Mutating a nanobody against human FKBP11

The starting design is a 118-residue nanobody that sits against the FKBP-type domain of human FKBP11, a peptidyl-prolyl cis-trans isomerase, using all three of its binding loops (CDR1, CDR2 and CDR3). Every structure and every effect on binding described here is computed rather than measured.

Target sequence: GDTLHIHYTGSLVDGRIIDTSLTRDPLVIELGQKQVIPGLEQSLLDMCVGEKRRAIIPSHLAYGKRGFPPSVPADAVVQYDVELIALI

Starting nanobody: EVQLLESGGGEVQPGGSLRLSCAASGFTFSSYHMHWYRQAPGKQREWVSTIFSGGNTGYAESVKGRFTISRDNAKNTLYLQMSSLRAEDTAVYYCARIAGLPDLRAVWGQGTLVTVKP

Co-folded model of the target and the binder:
Amino acid sequence: GDTLHIHYTGSLVDGRIIDTSLTRDPLVIELGQKQVIPGLEQSLLDMCVGEKRRAIIPSHLAYGKRGFPPSVPADAVVQYDVELIALI
Amino acid sequence: EVQLLESGGGEVQPGGSLRLSCAASGFTFSSYHMHWYRQAPGKQREWVSTIFSGGNTGYAESVKGRFTISRDNAKNTLYLQMSSLRAEDTAVYYCARIAGLPDLRAVWGQGTLVTVKP
Repeated sequence: GDTLHIHYTGSLVDGRIIDTSLTRDPLVIELGQKQVIPGLEQSLLDMCVGEKRRAIIPSHLAYGKRGFPPSVPADAVVQYDVELIALI
Repeated sequence: EVQLLESGGGEVQPGGSLRLSCAASGFTFSSYHMHWYRQAPGKQREWVSTIFSGGNTGYAESVKGRFTISRDNAKNTLYLQMSSLRAEDTAVYYCARIAGLPDLRAVWGQGTLVTVKP
């Protein structure tokens, strides 16, 4: 599986930012290992280095009924703006 | 290597106070959100509190007003000040770094036991 270095900014549909990686090192993940929420992993498929993509992720592919307190409420649809920094 | 090491647990009477510490190493501590979780005997691990890299905080409803999360970025240390402790607060408390909200891989400390005697 490919190893990806990504930057992301996540938000609720109302525009409220729930998390961003831009103030930190890129998130390093290996595709196919279920290391990130399923909707984000799906969006990362077929990305090219330098590509930016906006993913609108339904709750069952994100944080579900539990959400992620305090930032993500139950049953939230989330948006992730993602940039592929490196592919190894 | 990322490491988290909790301390400060112990036995306390109801209504008492404890301060938990979590020493962090192997990463740029100030850049990351940090979390406390706990696990009572026979129950699933539950979220207690979060302090974001920007300093904002969040608390589980069951601990609001009684627990205070804080961080000292110069010492790479996360804290949980617990007061007005109740029997239901008895648990192993875990420090966690989750690299970001979409990341399902948590880095956990070994845990520190807090026992509130009836």

Residues are numbered sequentially along each chain, not by an antibody scheme. In CDR3, Leu101 through Arg105 lie across the target, with Pro102 among the target's Tyr8, Ile37, Leu40 and Tyr80. CDR1 meets the target's Asp19 and Arg24, while the binder's His35, Trp47 and Phe52 rest on the target loop containing Phe68, Pro69 and Pro70. Each step makes one mutation in the running best, initially this design.

The first step is Arg105→Leu in CDR3. The arginine hydrogen-bonds to the backbone of the target's Val28 and to Gln35, which it also lies against. As far as binding the target goes, the mutation is predicted to be roughly neutral, and it is not kept. The leucine cannot be placed reliably, so the contacts do not explain why it is tolerated.

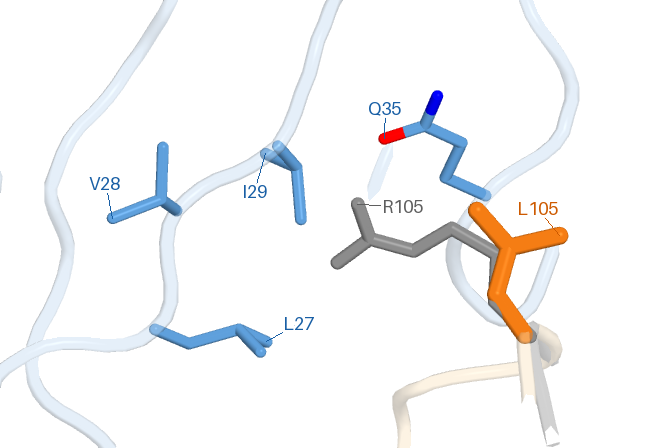
Arg105→Leu, with the old side chain in gray, the new one in orange, and the target's Leu27, Val28, Ile29 and Gln35 in blue. Only one of the repeated predictions is pictured each time, with dashes for its possible hydrogen bonds; the discussion ignores those that don't recur across predictions.

Arg105→Asn replaces the same link to the target's Val28 and Gln35 with a small amide. This variant will presumably bind more weakly than the running best, so arginine stays. Its modelled arrangement is uncertain, and lost charge alone cannot be the reason, since leucine is uncharged too.

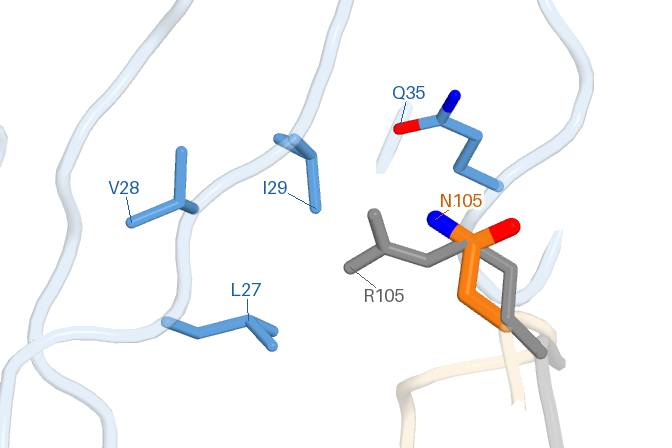
Arg105→Asn beside the target's Leu27, Val28, Ile29 and Gln35.

Gly54→Asp changes a CDR2 residue that has no consistent contact with the target. With it, the binder is expected to hold on slightly more firmly, and it becomes the running best. The aspartate finds no steady partner either. Elsewhere, the binder's His33 settles against the target's Asp19, while its Trp47 and Ile98 lose touch with the target's Pro70 and Phe68, respectively. Any benefit is probably indirect.

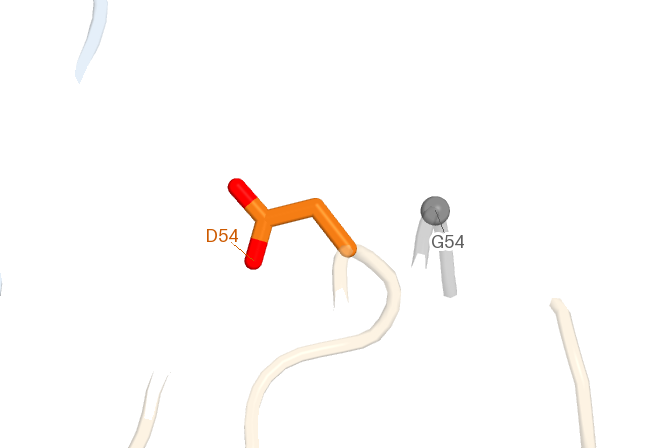
Gly54→Asp, with no target residue near enough to draw.

Asp103→Glu lengthens an acidic CDR3 side chain that rests on the target's Leu27. Swapped into the running best, it boosts predicted binding and is carried forward. Glutamate touches the same leucine. Its extra methylene may fit that nonpolar neighbour more comfortably, though no new contact accounts for the gain.

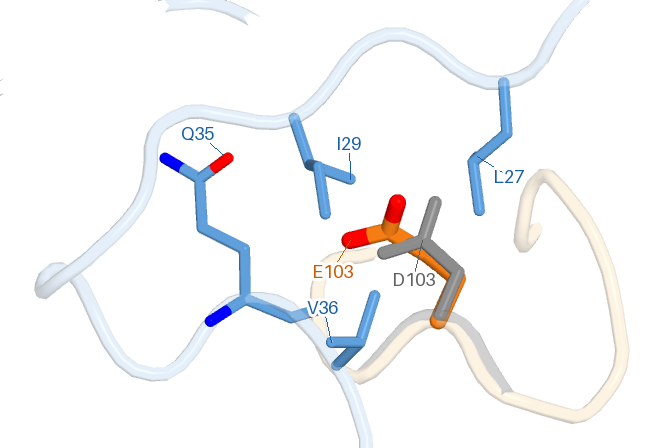
Asp103→Glu with the target's Leu27, Ile29, Gln35 and Val36.

Ala106→Pro alters a CDR3 residue with no regular partner on the target. Under this mutation, computed affinity moves sharply downward, and alanine stays. No dependable structure emerges. Proline restricts the backbone and removes its amide hydrogen, which could distort the neighbouring stretch of loop that does touch the target.

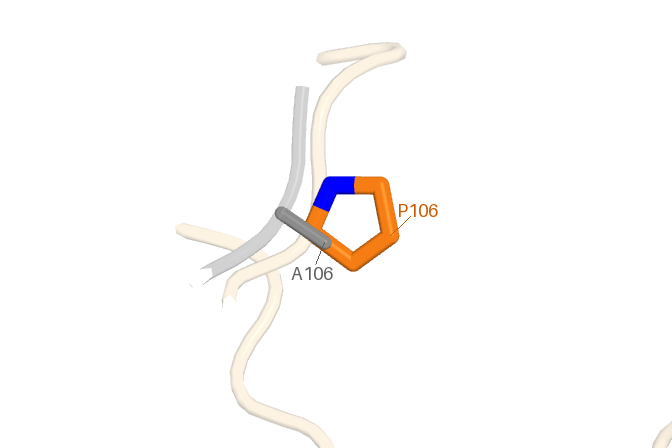
Ala106→Pro, with no target residue within drawing distance.

Next comes Leu104→Trp. The leucine lies against the target's Gln35, Val36 and Ile37, and its backbone hydrogen-bonds to that of Gln35. For predicted binding, the mutation is highly detrimental, and it is dropped. Where the tryptophan would sit is unclear, but its double ring may be too bulky to let the two backbones pair.

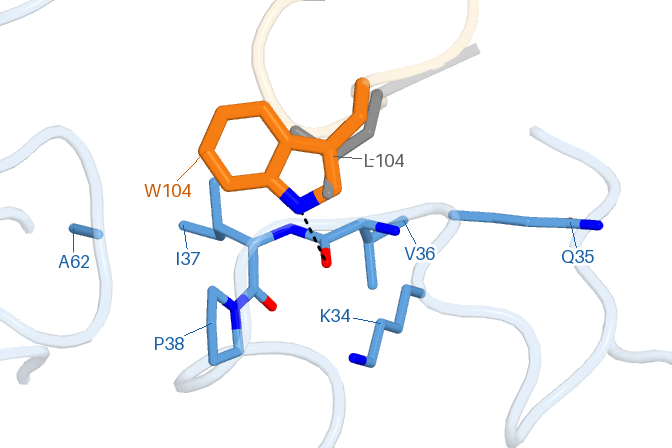
Leu104→Trp among target residues including Gln35, Val36, Ile37 and Ala62.

Arg105→Leu returns, now alongside Asp54 and Glu103, again removing the arginine that bonds to the target's Val28 and Gln35. The variant is expected to bind far more weakly than the running best and is discarded. Its structure is again uncertain. The contrast with the first step suggests that a mutation's cost depends on the rest of the design.

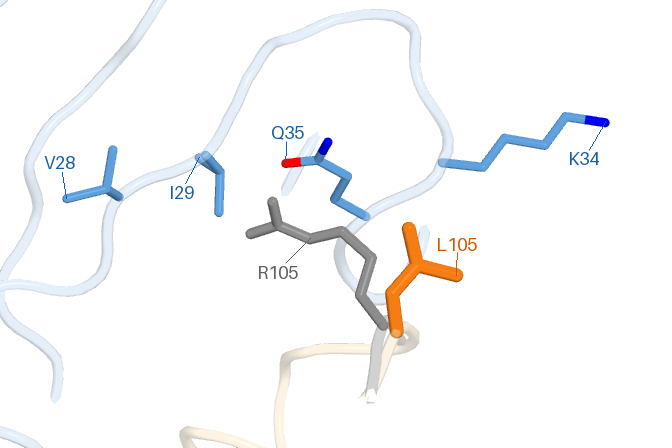
Arg105→Leu near the target's Val28, Ile29, Lys34 and Gln35.

Arg105→His puts a polar ring in place of the same contacts with the target's Val28 and Gln35. With histidine, the modelled binder holds the target much less firmly, so the running best stands. There is no trustworthy placement to inspect, but a shorter, mostly uncharged side chain may be unable to span the two target residues.

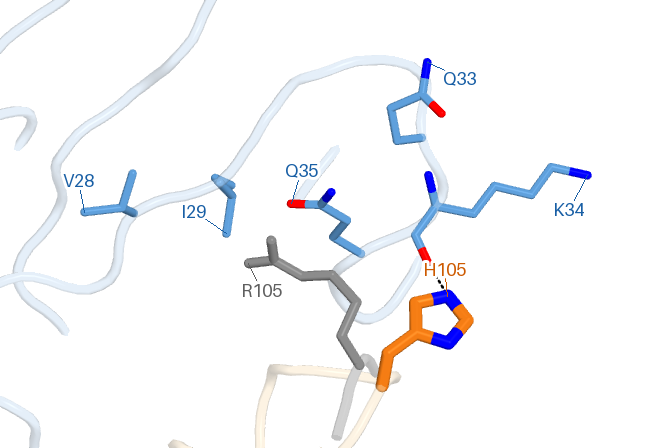
Arg105→His with the target's Val28, Ile29, Gln33, Lys34 and Gln35.

In CDR1, His33→Val replaces a ring that both touches and hydrogen-bonds to the target's Asp19. Introduced into the running best, it impairs predicted binding and is left behind. The new geometry is unresolved, but valine's side chain cannot form hydrogen bonds, so the aspartate probably loses a polar partner.

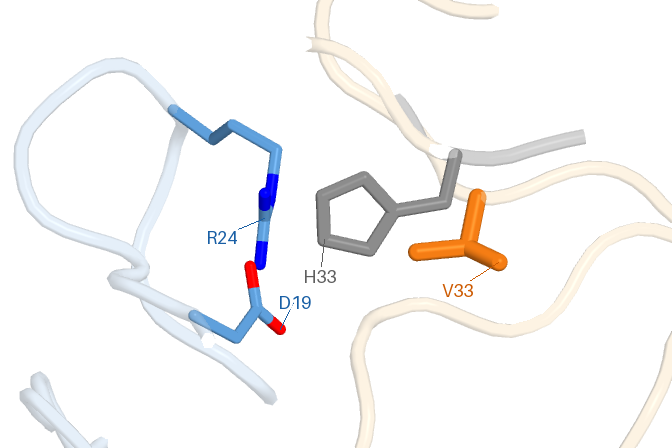
His33→Val beside the target's Asp19 and Arg24.

Leu104→Asn offers a polar side chain where leucine covers the target's Gln35, Val36 and Ile37. Predicted affinity falls steeply, and leucine is retained. Asparagine cannot be positioned with confidence. Together with the tryptophan result, this suggests that the site needs both nonpolar character and moderate size.

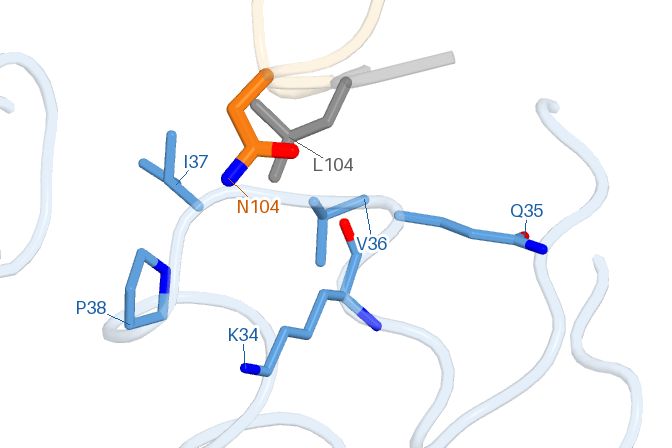
Leu104→Asn along the target's Lys34, Gln35, Val36, Ile37 and Pro38.

Phe52→Leu changes a CDR2 ring that, in the running best, touches the target's Phe68, Pro70 and Ser71. In terms of computed binding, the mutation is strongly beneficial, and it joins the running best. Leucine touches only Pro70, so added contacts are not the explanation. Perhaps the smaller side chain lets the nanobody settle against this target loop with less crowding.

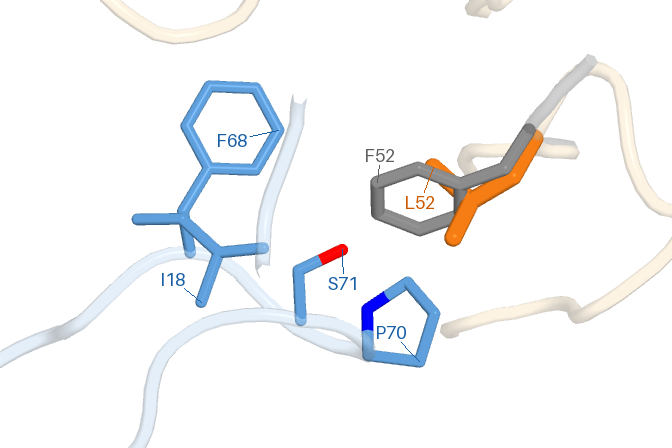
Phe52→Leu with the target's Ile18, Phe68, Pro70 and Ser71.

Glu103→Gly removes the side chain resting on the target's Leu27. This variant is predicted to bind far more weakly than the running best, and glutamate stays. Glycine only grazes the target's Gln35 and Val36. The binder's Leu101 gains contacts with the target's Tyr8 and Tyr63, but Pro102 stops packing against the target's Ile37, and hydrogen bonds from Ala99 and Arg105 to the target's Arg24 and Val28, respectively, disappear. Glycine's flexibility may unsettle the whole loop.

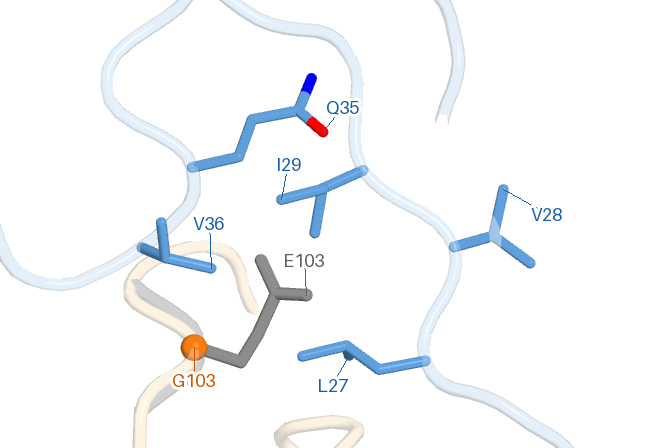
Glu103→Gly near the target's Leu27, Val28, Ile29, Gln35 and Val36.

Ile98→Tyr enlarges a CDR3 residue that by now has no lasting target contact. With tyrosine, the binder is predicted to grip a little more firmly, and the mutation is kept. Tyrosine has no steady contact either, but the binder's Leu101 now leans on the target's Tyr63, hinting at a small adjustment in how the loop sits.

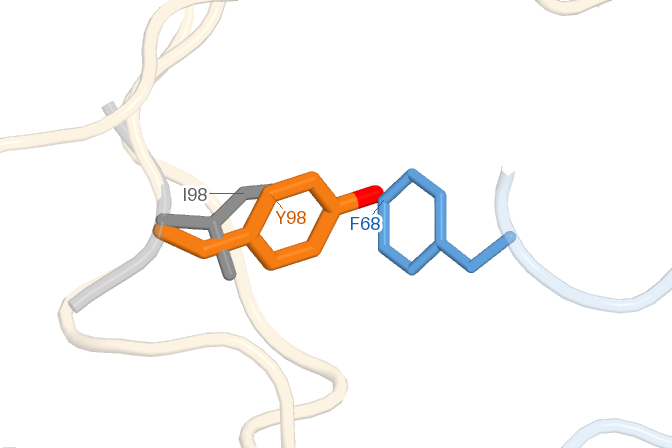
Ile98→Tyr and the target's Phe68.

Arg105→Lys keeps the positive charge while replacing the group that bonds to the target's Val28 and Gln35. Swapped in, it leaves modelled binding essentially unaltered, and arginine remains. Lysine merely brushes the target's Gln33, Lys34 and Gln35. The binder's Tyr98 reaches the target's Phe68, while Pro102 and Glu103 lose their packing on the target's Ile37 and Leu27. Length and charge may largely stand in for arginine's particular hydrogen bonds.

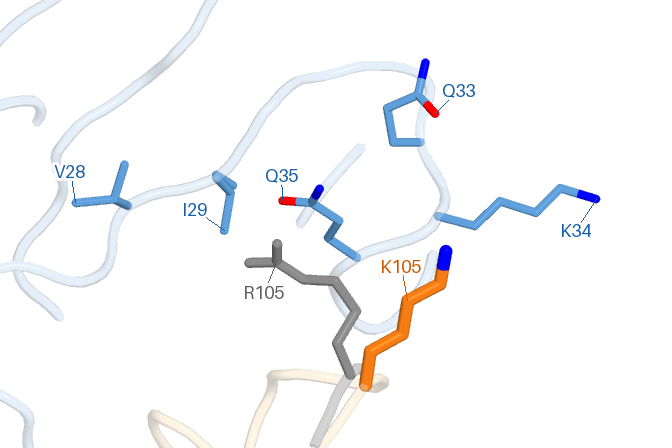
Arg105→Lys beside the target's Val28, Ile29, Gln33, Lys34 and Gln35.

Leu101→Trp changes a residue nestled among the target's Ile18, Asp19, Tyr63 and Phe68, with backbone hydrogen bonds to Asp19 and Tyr63. Under this mutation, expected affinity drops a long way, and it is rejected. Tryptophan keeps those contacts, reaches the target's Ser71 and Val72, and adds a backbone bond to its Tyr8. The binder's Trp47 also meets Phe68. However, Pro102 no longer packs against the target's Ile37, so the larger ring may gain its contacts by shifting its neighbour.

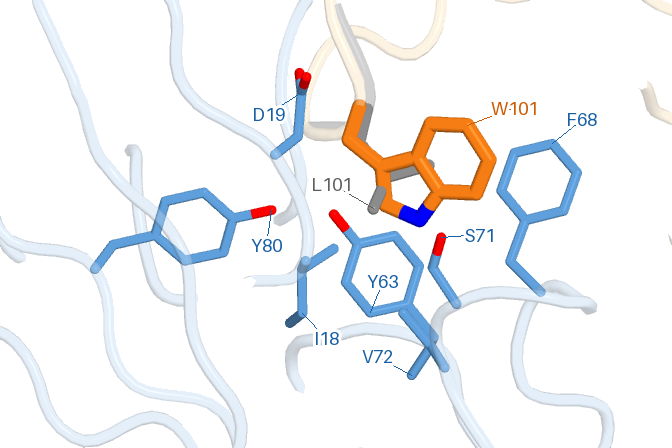
Leu101→Trp among the target's Ile18, Asp19, Tyr63, Phe68, Ser71, Val72 and Tyr80.

Arg105→Tyr puts an aromatic ring where arginine links the target's Val28 and Gln35. As far as predicted binding goes, it is mildly detrimental and is not adopted. Tyrosine still lies against Gln35 but lacks the hydrogen bonds. The binder's Glu103 leaves the target's Leu27, while its Asn56 picks up the target's Pro70. Keeping the packing against Gln35 may limit the cost.

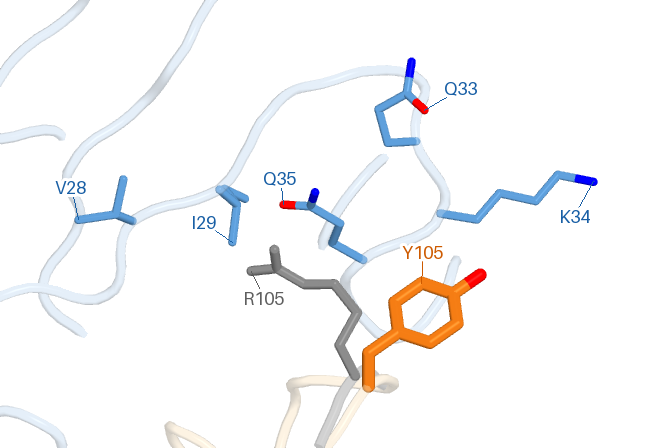
Arg105→Tyr with the target's Val28, Ile29, Gln33, Lys34 and Gln35.

Leu101→His brings a polar ring to leucine's place among the target's Ile18, Asp19, Tyr63 and Phe68. The variant is expected to show weaker binding than the running best, so leucine stays. Histidine keeps the backbone bonds and adds a hydrogen bond to the target's Ser71, but gives up packing on Ile18 and Tyr63. As with tryptophan, the binder's Pro102 loses its packing on the target's Ile37. The new bond apparently cannot repay the poorer nonpolar fit.

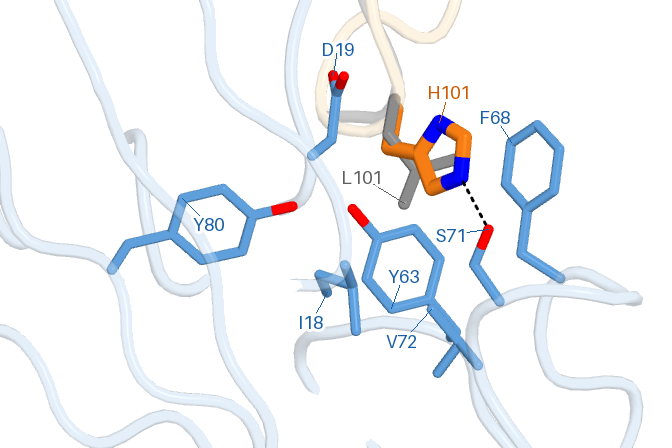
Leu101→His among target residues including Ile18, Asp19, Tyr63, Phe68 and Ser71.

The best design overall carries Phe52→Leu, Gly54→Asp, Ile98→Tyr and Asp103→Glu. It is predicted to bind far better than the starting nanobody, and its interface is modelled with confidence.

Final sequence: EVQLLESGGGEVQPGGSLRLSCAASGFTFSSYHMHWYRQAPGKQREWVSTILSDGNTGYAESVKGRFTISRDNAKNTLYLQMSSLRAEDTAVYYCARYAGLPELRAVWGQGTLVTVKP

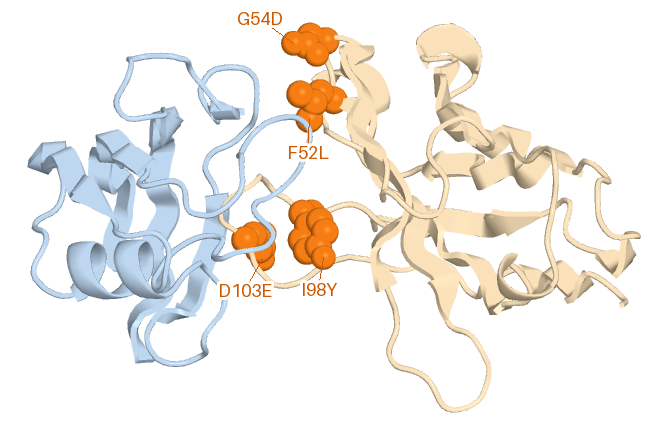
The final complex, with the target in pale blue, the binder in pale orange, and side chains that differ from the start as orange spheres.

Against this target, the predictions favor a closely fitted CDR3 running from Leu101 to Arg105. Positions 101 and 104 do best with leucine, which supplies moderate nonpolar bulk while the backbone hydrogen-bonds to the target. Tryptophan and the polar replacements tried lower predicted binding at both. Pro102 sits among aromatic and aliphatic target residues, though it is never itself mutated. Position 103 favors glutamate against the target's Leu27. Position 105 favors a long, positive side chain near the target's Gln35, either arginine or lysine, with tyrosine a little behind and leucine tolerated only in the starting design. Glycine at 103 and proline at 106, which both change the backbone's freedom, are best avoided.

Around that loop, the predictions favor histidine over valine at 33, facing the target's Asp19, and strongly favor leucine over phenylalanine at 52, against the target's Pro70. The binder's Asp54 and Tyr98 add small, probably indirect gains. Adding bulk merely to touch more of the target is a poor guide here: at both 52 and 101, leucine is predicted to bind better than a larger ring that reaches more target residues.